# Fitting a helical minibinder to MhpR

How do you cover a protein surface where charged, polar and greasy side chains sit side by side? This site on MhpR, a DNA-binding transcriptional activator from unclassified Actinomycetota, mixes arginines and histidines with small and hydrophobic residues. A binder has to bury nonpolar surface without stranding polar groups that would otherwise be in water.

Target sequence: MDRLSARAFHALITTARLHVRSMSEALAGSGCHHGQAICLRLLSTRDGATPRELAGLLDVAPPTVSKMLRALEQAGLVERRPDNADRRLTRVHLTSRGRERERKITLAVGRYVDATFGALPERERRDLVRLLDRLGERIAAVGERPDGCRPRSPHPGDDAGDDTPGTRR

Starting binder, 84 residues: DELLERIFMRLTILYMMWMIAFPAYEKYLDALMMKDDDDDDDEAEELEKIIKALKALIDILDKKYDEASKEFEEYIDKLDKEDQ

Computed backbone of the complex, before any changes:
């Protein structure tokens, strides 16, 4: 094992652990837990989603989404409305209080980024972006291996290109 | 170097365990916060036990990871100096 590569790997996983914890704490400080924050951000771009659609996007079981939406509704952050075309469907909408909470989450993430990455000299931030982009390309390339090819065989009906965020597993 | 690889493997295992335990802890915290008050106390009490166990595990993993990180840094620094 190359020692310099081992040092780089160790620095990356140490930083990832710190990042995950500090982001979780930053979101908690804004009055939201991780699952609630993700749900509100999804609804900010997909207002009117059904609970089933949200379960797919969050990659969680439908009963979990129902409990989450009930808690958000009790907090006044979302509201449920029947679909105009099919009364059996329930569509979930952000309230104005919910939109303000989502804005606070976005600001909390921005403050975290500024306090951590923004504390680095600009030259080092540019180097970090360049190096992480290159490492990411190498990691992705290993996953695609030219050794026998695992074609992603596009399935016509699969068009994963529309990607609702790929949760599908 | 067999010792370096052993320390590195231990770091990697502790990291992977942490990356499983911490999201699970957050998931159960979210579940407890989403419980309505008319569910029974037994379900909430069970969630609290799981959360407490995961927090204790995370604290242990944090301590062991920090110890392994220090050992790794000291040993790899020693090896680099010996090669100078």
């Amino acid at each position: 094992m190359d020692r310099l590569s081992a040092r780089a790997f160790h620095a990356l996983i140490t930083t990832a652990r710190l990042h995950v914890r500090s982001m979780s704490e930053a979101l908690a400080g804004s009055g939201c837990h991780h699952g609630q924050a993700i749900c509100l951000r999804l609804l900010s771009t997909r207002d009117g989603a059904t609970p089933r659609e949200l379960a797919g996007l969050l990659d969680v079981a439908p009963p979990t989404v129902s409990k989450m939406l009930r808690a958000l509704e009790q907090a006044g952050l979302v509201e449920r409305r029947p679909d105009n075309a099919d009364r059996r469907l329930t569509r979930v909408h952000l309230t104005s209080r919910g939109r303000e909470r989502e804005r606070k989450i976005t600001l909390a993430v921005g403050r975290y980024v500024d306090a951590t990455f923004g504390a680095l000299p600009e030259r080092e931030r540019r180097d970090l972006v360049r190096l992480l982009d290159r490492l990411g390309e190498r990691i992705a390339a290993v996953g695609e291996r030219p050794d026998g090819c695992r074609p992603r065989s596009p399935h016509p009906g699969d068009d994963a290109g529309d990607d609702t965020p790929g949760t599908r597993r | 170097d067999e010792l370096l690889e052993r320390i590195f493997m231990r770091l990697t295992i502790l990291y992977m365990m942490w990356m499983i335990a911490f999201p699970a802890y957050e998931k159960y915290l979210d579940a407890l916060m989403m419980k309505d008050d008319d569910d029974d106390d037994d379900e909430a009490e069970e969630l609290e036990k799981i959360i407490k166990a995961l927090k204790a595990l995370i604290d242990i993993l944090d301590k062991k990871y920090d110890e392994a990180s220090k050992e790794f840094e000291e040993y790899i620094d020693k090896l680099d100096k010996e090669d100078q």

All structures and outcomes here are computed, with effects on binding inferred from predicted complexes rather than measured. Mutations are always in the binder, and each design is built from and compared with the best design so far.

## Design 1: positions 5 and 15

Glutamate 5 goes to glutamine and tyrosine 15 to arginine. Glu5 only grazes target Met1, while Tyr15 rests against target Ile13.

The design underperforms in silico and is dropped. No reliable binding geometry emerges, so new contacts are unknown. A charge beside isoleucine is a plausible problem, though the mutations cannot be separated.

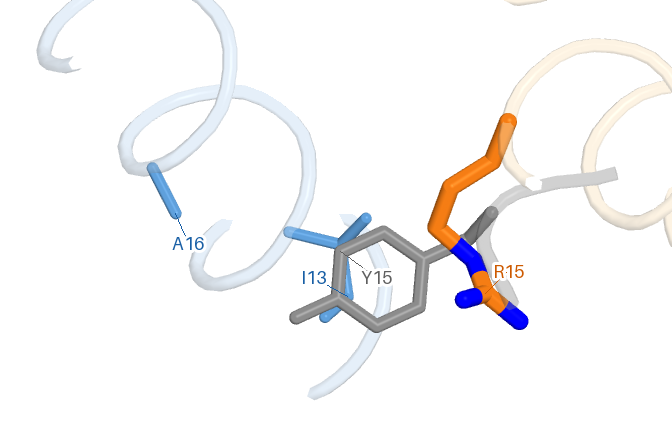
Tyrosine 15 to arginine near target Ile13 and Ala16, with the old side chain gray, the new one orange and target residues blue. In every panel, a dashed line is a polar contact in that particular model; the discussion ignores those that don't recur across predictions.

## Design 2: positions 69 and 80

Here serine 69 becomes tyrosine and aspartate 80 becomes glutamate. Ser69 hydrogen-bonds to target His10, and Asp80 forms salt bridges with target Arg3 and Arg7.

This pair underperforms badly in silico and is discarded. The model cannot place the binder with confidence. Since glutamate keeps the charge, the likelier suspect is a bulky ring in a space that fits serine.

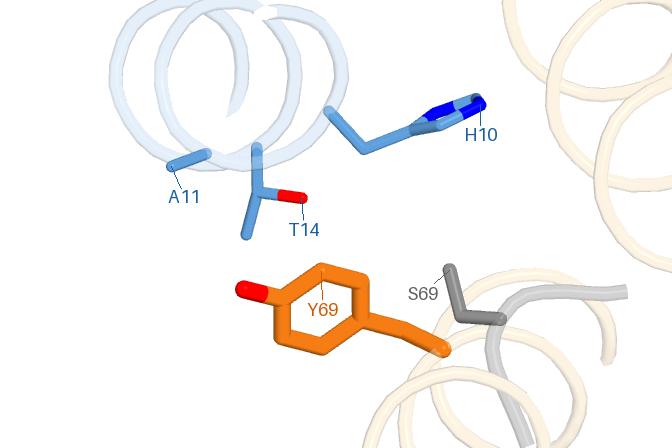
Serine 69 to tyrosine beside target His10, Ala11 and Thr14.

## Design 3: position 33

The only mutation is methionine 33 to tryptophan. Met33, late in the first helix, touches target His33.

Tryptophan outperforms methionine in silico, making this the best design so far. Trp33 keeps the histidine contact and also reaches target Gln36, Ala71 and Leu72, although binder Met19 slips off target Val20. The broad indole probably covers nonpolar surface that methionine leaves open.

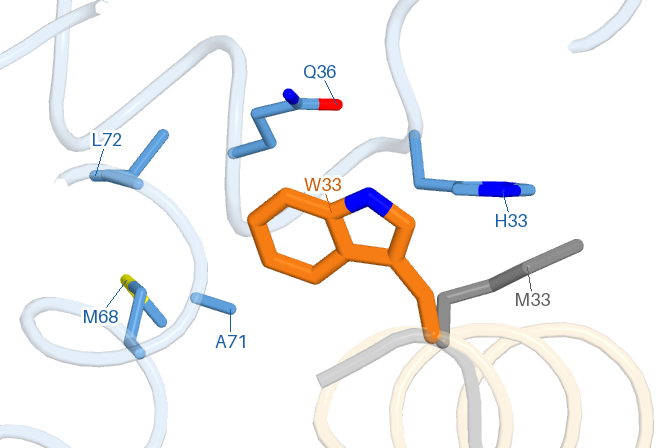
Methionine 33 to tryptophan among target His33, Gln36, Met68, Ala71 and Leu72.

## Design 4: positions 15 and 18

Two aromatics change together: tyrosine 15 to phenylalanine and tryptophan 18 to phenylalanine. Tyr15 meets target Ile13, and Trp18 lies against target Arg17, Val20 and Arg21.

In silico the result outperforms the best design so far, and both mutations stay. Phe15 adds target Ala16, while Phe18 keeps the tryptophan's partners. Plain rings may suit this patch of aliphatic side chains and arginine stems, though either mutation could account for the gain.

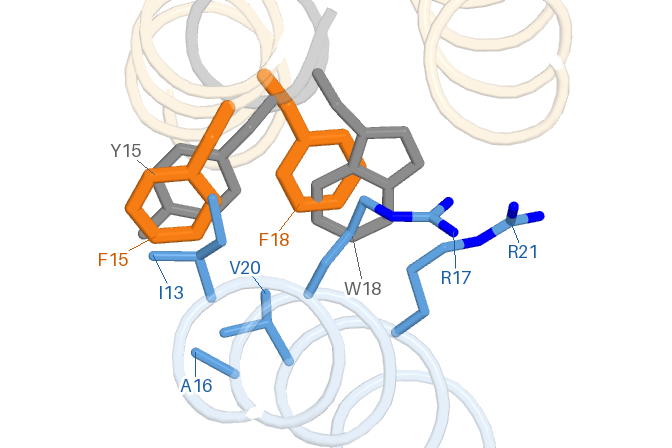
Tyrosine 15 and tryptophan 18 to phenylalanine, with target Ile13, Ala16, Arg17, Val20 and Arg21.

## Design 5: positions 75 and 76

Tyrosine 75 changes to arginine and isoleucine 76 to alanine. Tyr75 has no consistent target partner. Ile76 nestles against target Arg3 and Arg7, with a backbone hydrogen bond to the latter.

The design underperforms by a wide margin in silico and is set aside. Its docking is too uncertain to read contacts from. Alanine may leave the arginine stems uncovered, and the added positive charge may be unwelcome near them.

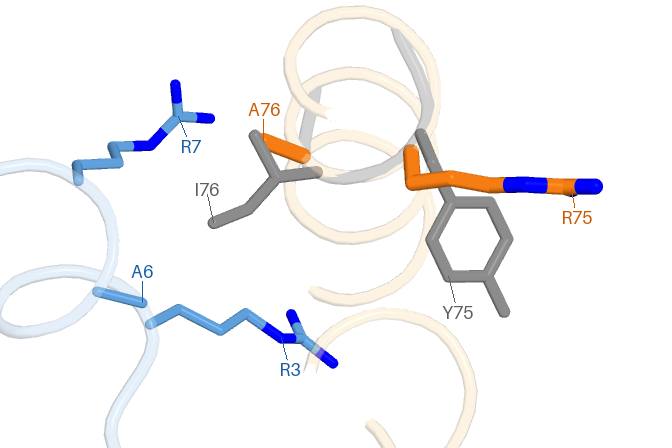
Isoleucine 76 to alanine and tyrosine 75 to arginine, overlaid on the earlier design's pose, with target Arg3, Ala6 and Arg7.

## Design 6: positions 34 and 73

This design takes methionine 34 to isoleucine and glutamate 73 to asparagine. Met34 contacts target Lys67, Met68 and Ala71, and Glu73 leans on target His10.

It performs about the same in silico, so neither mutation is kept. Ile34 has the same neighbors, while Asn73 only skims His10. Both changes may be tolerated, or small effects may cancel.

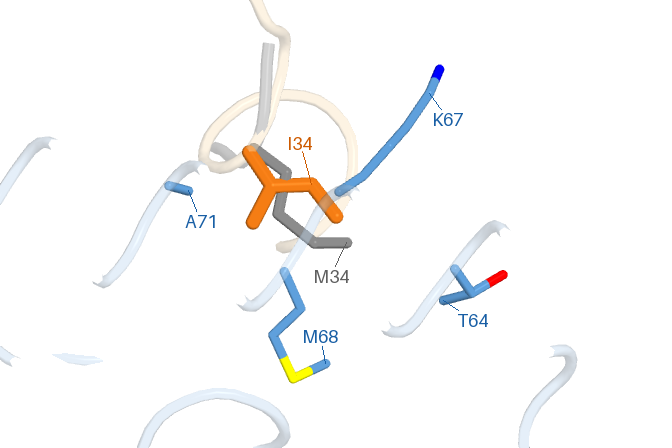
Methionine 34 to isoleucine beside target Thr64, Lys67, Met68 and Ala71.

## Design 7: positions 26 and 66

Glutamate 26 is shortened to aspartate, and aspartate 66 goes to methionine. Glu26 hydrogen-bonds to target Ser24, and Asp66 pairs with target Arg17.

Together they underperform in silico and are dropped. Asp26 touches target His34 but misses Ser24, and Met66 hardly reaches Arg17. Losing either the hydrogen bond or the salt bridge could explain it.

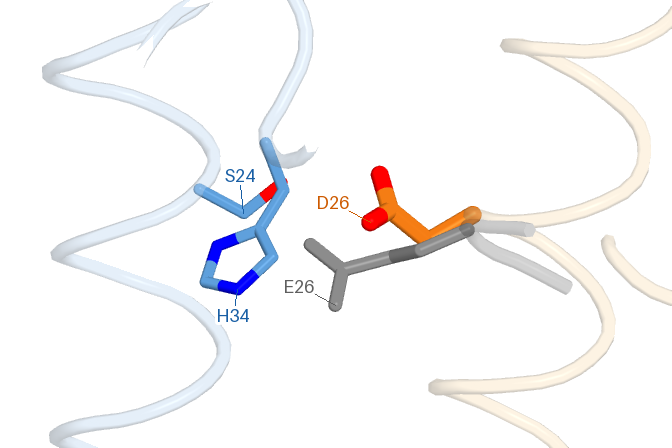
Glutamate 26 to aspartate near target Ser24 and His34.

## Design 8: positions 26 and 30

Glutamate 26 to aspartate now comes with aspartate 30 to leucine. The old residues hydrogen-bond to target Ser24 and the backbone of target Gly35, respectively.

This combination underperforms in silico and is not kept. Asp26 bonds to target His33 and His34, Leu30 sits against target His33 and Gln36, and binder Trp33 loses target His33. The new contacts apparently do not repay the old ones, and leucine's side chain cannot satisfy a backbone polar group.

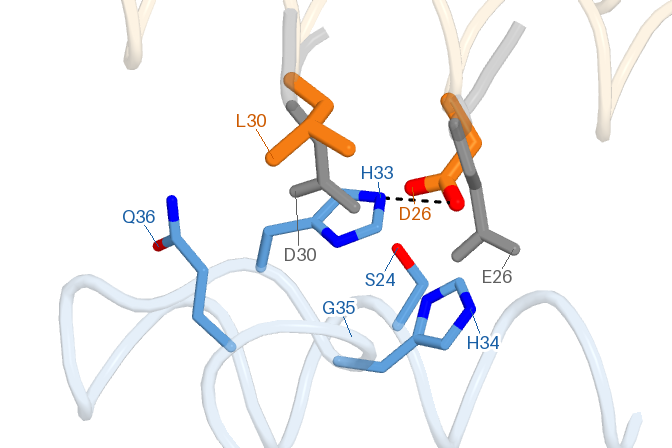
Aspartate 30 to leucine and glutamate 26 to aspartate, with target Ser24, His33, His34, Gly35 and Gln36.

## Design 9: positions 69 and 79

The mutations are serine 69 to tyrosine and leucine 79 to tyrosine. Ser69 bonds to target His10, and Leu79 touches target Arg3.

In silico the design underperforms severely and is discarded. The prediction finds no dependable arrangement of the chains. Tyr69 has now fared this way with two different partners, which suggests crowding near His10 without proving it.

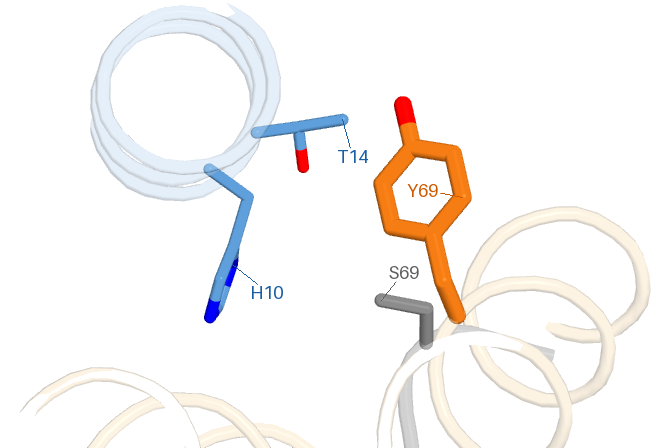
Serine 69 to tyrosine next to target His10 and Thr14.

## Design 10: positions 18 and 22

Phenylalanine 18 becomes glutamine and phenylalanine 22 becomes glutamate. Both rings cover target Val20 and Arg21, with Phe18 also meeting target Arg17 and Phe22 target Ser24.

The polar pair underperforms in silico, so the rings stay. Gln18 hydrogen-bonds to Arg17, but Glu22 only brushes Arg21, neither covers Val20, and binder Glu26 loses its bond to Ser24. Nonpolar cover seems more valuable here than polar partners for the arginines.

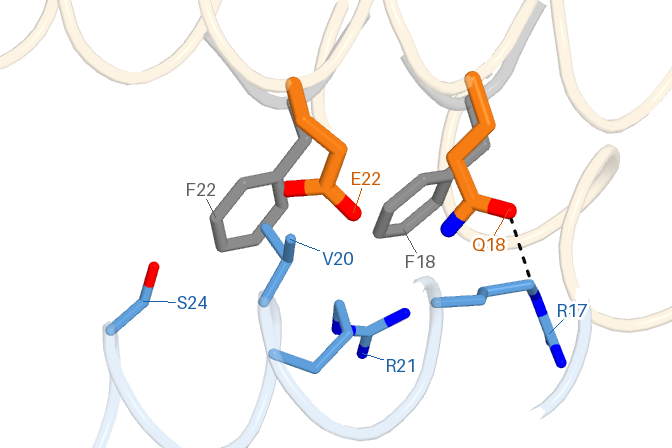
Phenylalanine 18 to glutamine and phenylalanine 22 to glutamate, with target Arg17, Val20, Arg21 and Ser24.

## Design 11: positions 22 and 26

Phenylalanine 22 goes to methionine and glutamate 26 to tryptophan. Phe22 spans target Val20, Arg21 and Ser24, and Glu26 bonds to that serine.

This version outperforms the best design so far in silico and replaces it. Met22 holds only Val20, while Trp26 lies across Val20, Ser24 and target His34, hydrogen-bonding to the last two. Indole offers both a nonpolar face and a donor, and the slimmer methionine may make room for it.

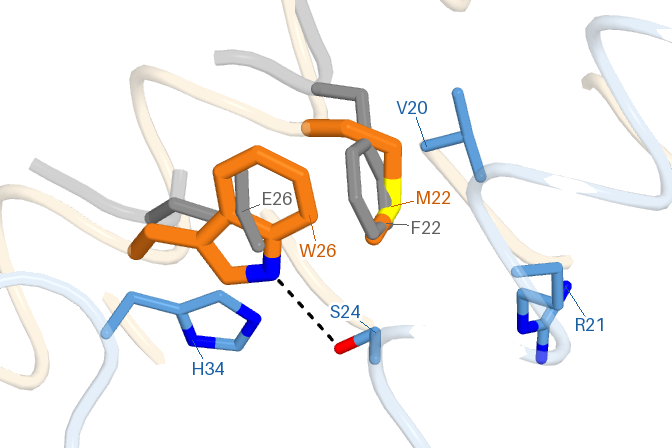
Glutamate 26 to tryptophan and phenylalanine 22 to methionine, with target Val20, Arg21, Ser24 and His34.

## Design 12: positions 15 and 72

Phenylalanine 15 changes to tryptophan and phenylalanine 72 to tyrosine. Phe15 contacts target Ile13, Ala16 and Arg17, and Phe72 contacts target Ala6, Arg7 and His10.

The design underperforms heavily in silico and is dropped. Trp15 and Tyr72 hydrogen-bond to the target backbone at Ile13 and Ala6, respectively, but their close packing shrinks to Ile13 and His10. Binder Tyr65 also loses Ile13, while binder Asp36 gains a salt bridge to target Arg70. The larger rings probably spoil a snug fit.

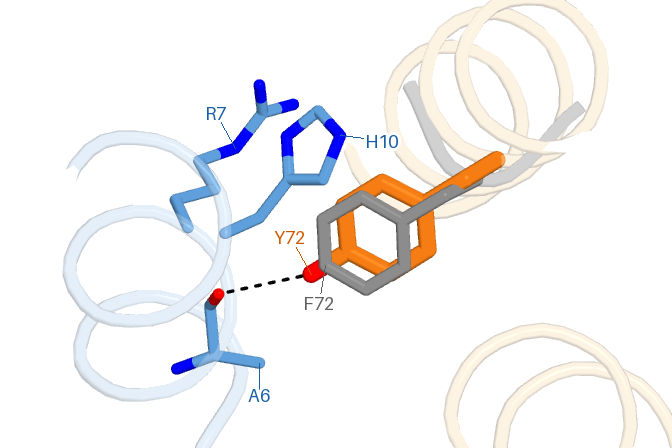
Phenylalanine 72 to tyrosine beside target Ala6, Arg7 and His10.

## Design 13: positions 29 and 34

Leucine 29 to glutamine is paired with methionine 34 to isoleucine. Leu29 grazes target His33, and Met34 touches target Lys67, Met68 and Ala71.

The pair outperforms in silico, giving a new best design so far. Gln29 stays peripheral and Ile34 gives up Ala71, but binder Trp33 gains Met68 and binder Asp36 pairs with target Arg70. This end may settle more closely. Ile34 brought no gain in design 6, so the contacts leave the credit unclear.

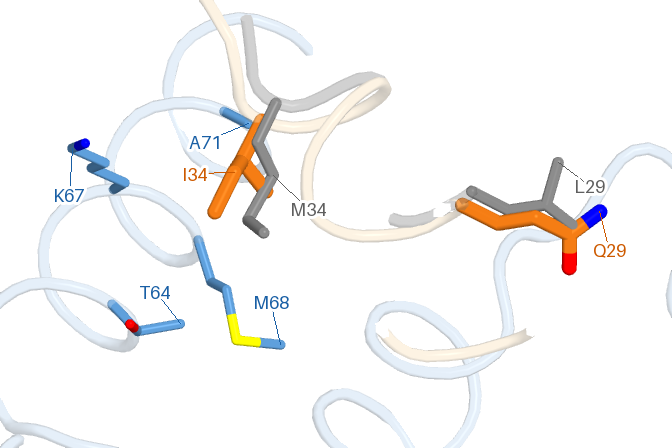
Methionine 34 to isoleucine and leucine 29 to glutamine, with target Thr64, Lys67, Met68 and Ala71.

## Design 14: positions 26 and 62

Tryptophan 26 returns to glutamate, and aspartate 62 becomes glutamate. Trp26 covers target Val20, Ser24 and His34, bonding to the serine. Asp62 forms salt bridges with target Arg17 and Arg21.

These mutations underperform in silico and are not adopted. Glu62 keeps the salt bridges, and Glu26 bonds to Ser24 and His34 but leaves Val20. Losing the indole's nonpolar surface is the likelier cost.

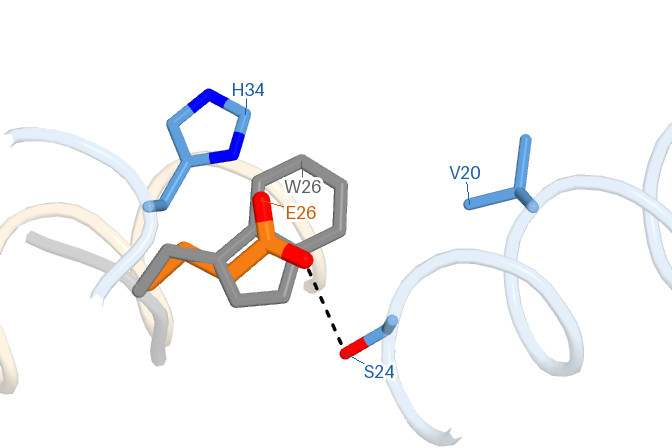
Tryptophan 26 to glutamate near target Val20, Ser24 and His34.

## Design 15: positions 11 and 35

Leucine 11 goes to alanine and lysine 35 to leucine. Leu11 touches target His10, while Lys35, in the loop, has no lasting target contact.

The result is roughly level in silico, and the best design so far stands. Ala11 only skims target His10 and Ile13, and Leu35 finds no partner. Binder Thr12 gains target Phe9 as binder Glu73 loses His10, so small shifts may offset each other.

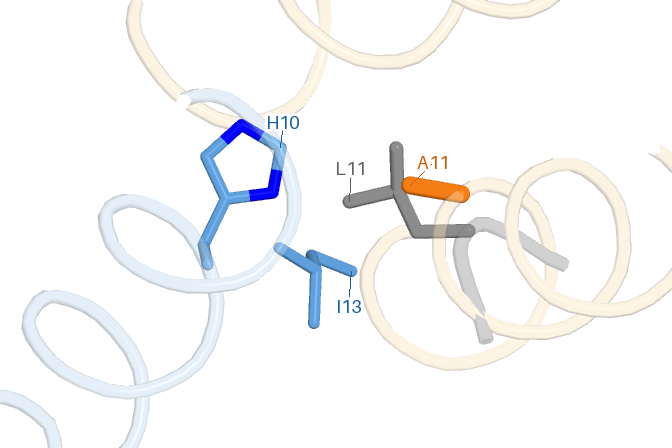
Leucine 11 to alanine beside target His10 and Ile13.

## The final binder and what MhpR wants

Design 13 is the overall best. It far outperforms the starting binder in silico, and its interface is predicted with confidence.

Final sequence: DELLERIFMRLTILFMMFMIAMPAYWKYQDALWIKDDDDDDDEAEELEKIIKALKALIDILDKKYDEASKEFEEYIDKLDKEDQ

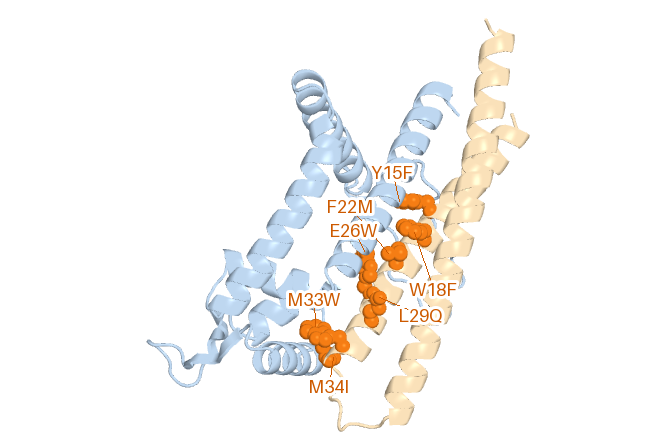
The whole final complex, with the target pale blue, the binder pale orange and side chains that differ from the start as orange spheres.

On the binder's first helix, the predictions favor nonpolar cover of the right size: Phe15, Phe18 and Met22 over the target's Ile13 to Val20 stretch, Trp26 across target Val20, Ser24 and His34, and Trp33 reaching target Met68, Ala71 and Leu72. Only Trp33 is tested alone. Binder Asp30 supplies a hydrogen bond to the target's Gly35 backbone.

On the second helix, they favor keeping a small polar Ser69 beside target His10, with hydrophobic Phe72 and Ile76 against the target's Arg3 to His10 stretch. Binder aspartates 62 and 66 meet target Arg17, and 77, 80 and 83 line the target's Arg3 and Arg7 pair, though most of these acids are not tested by removing their charge.

Judging from paired mutations, the predictions argue against arginine or tryptophan at binder position 15, polar replacements at 18 and 22, an acid in place of Trp26, tyrosine at 69 or 72, and alanine at 76. Above all, they disfavor buying a hydrogen bond at the price of well-fitted nonpolar contact.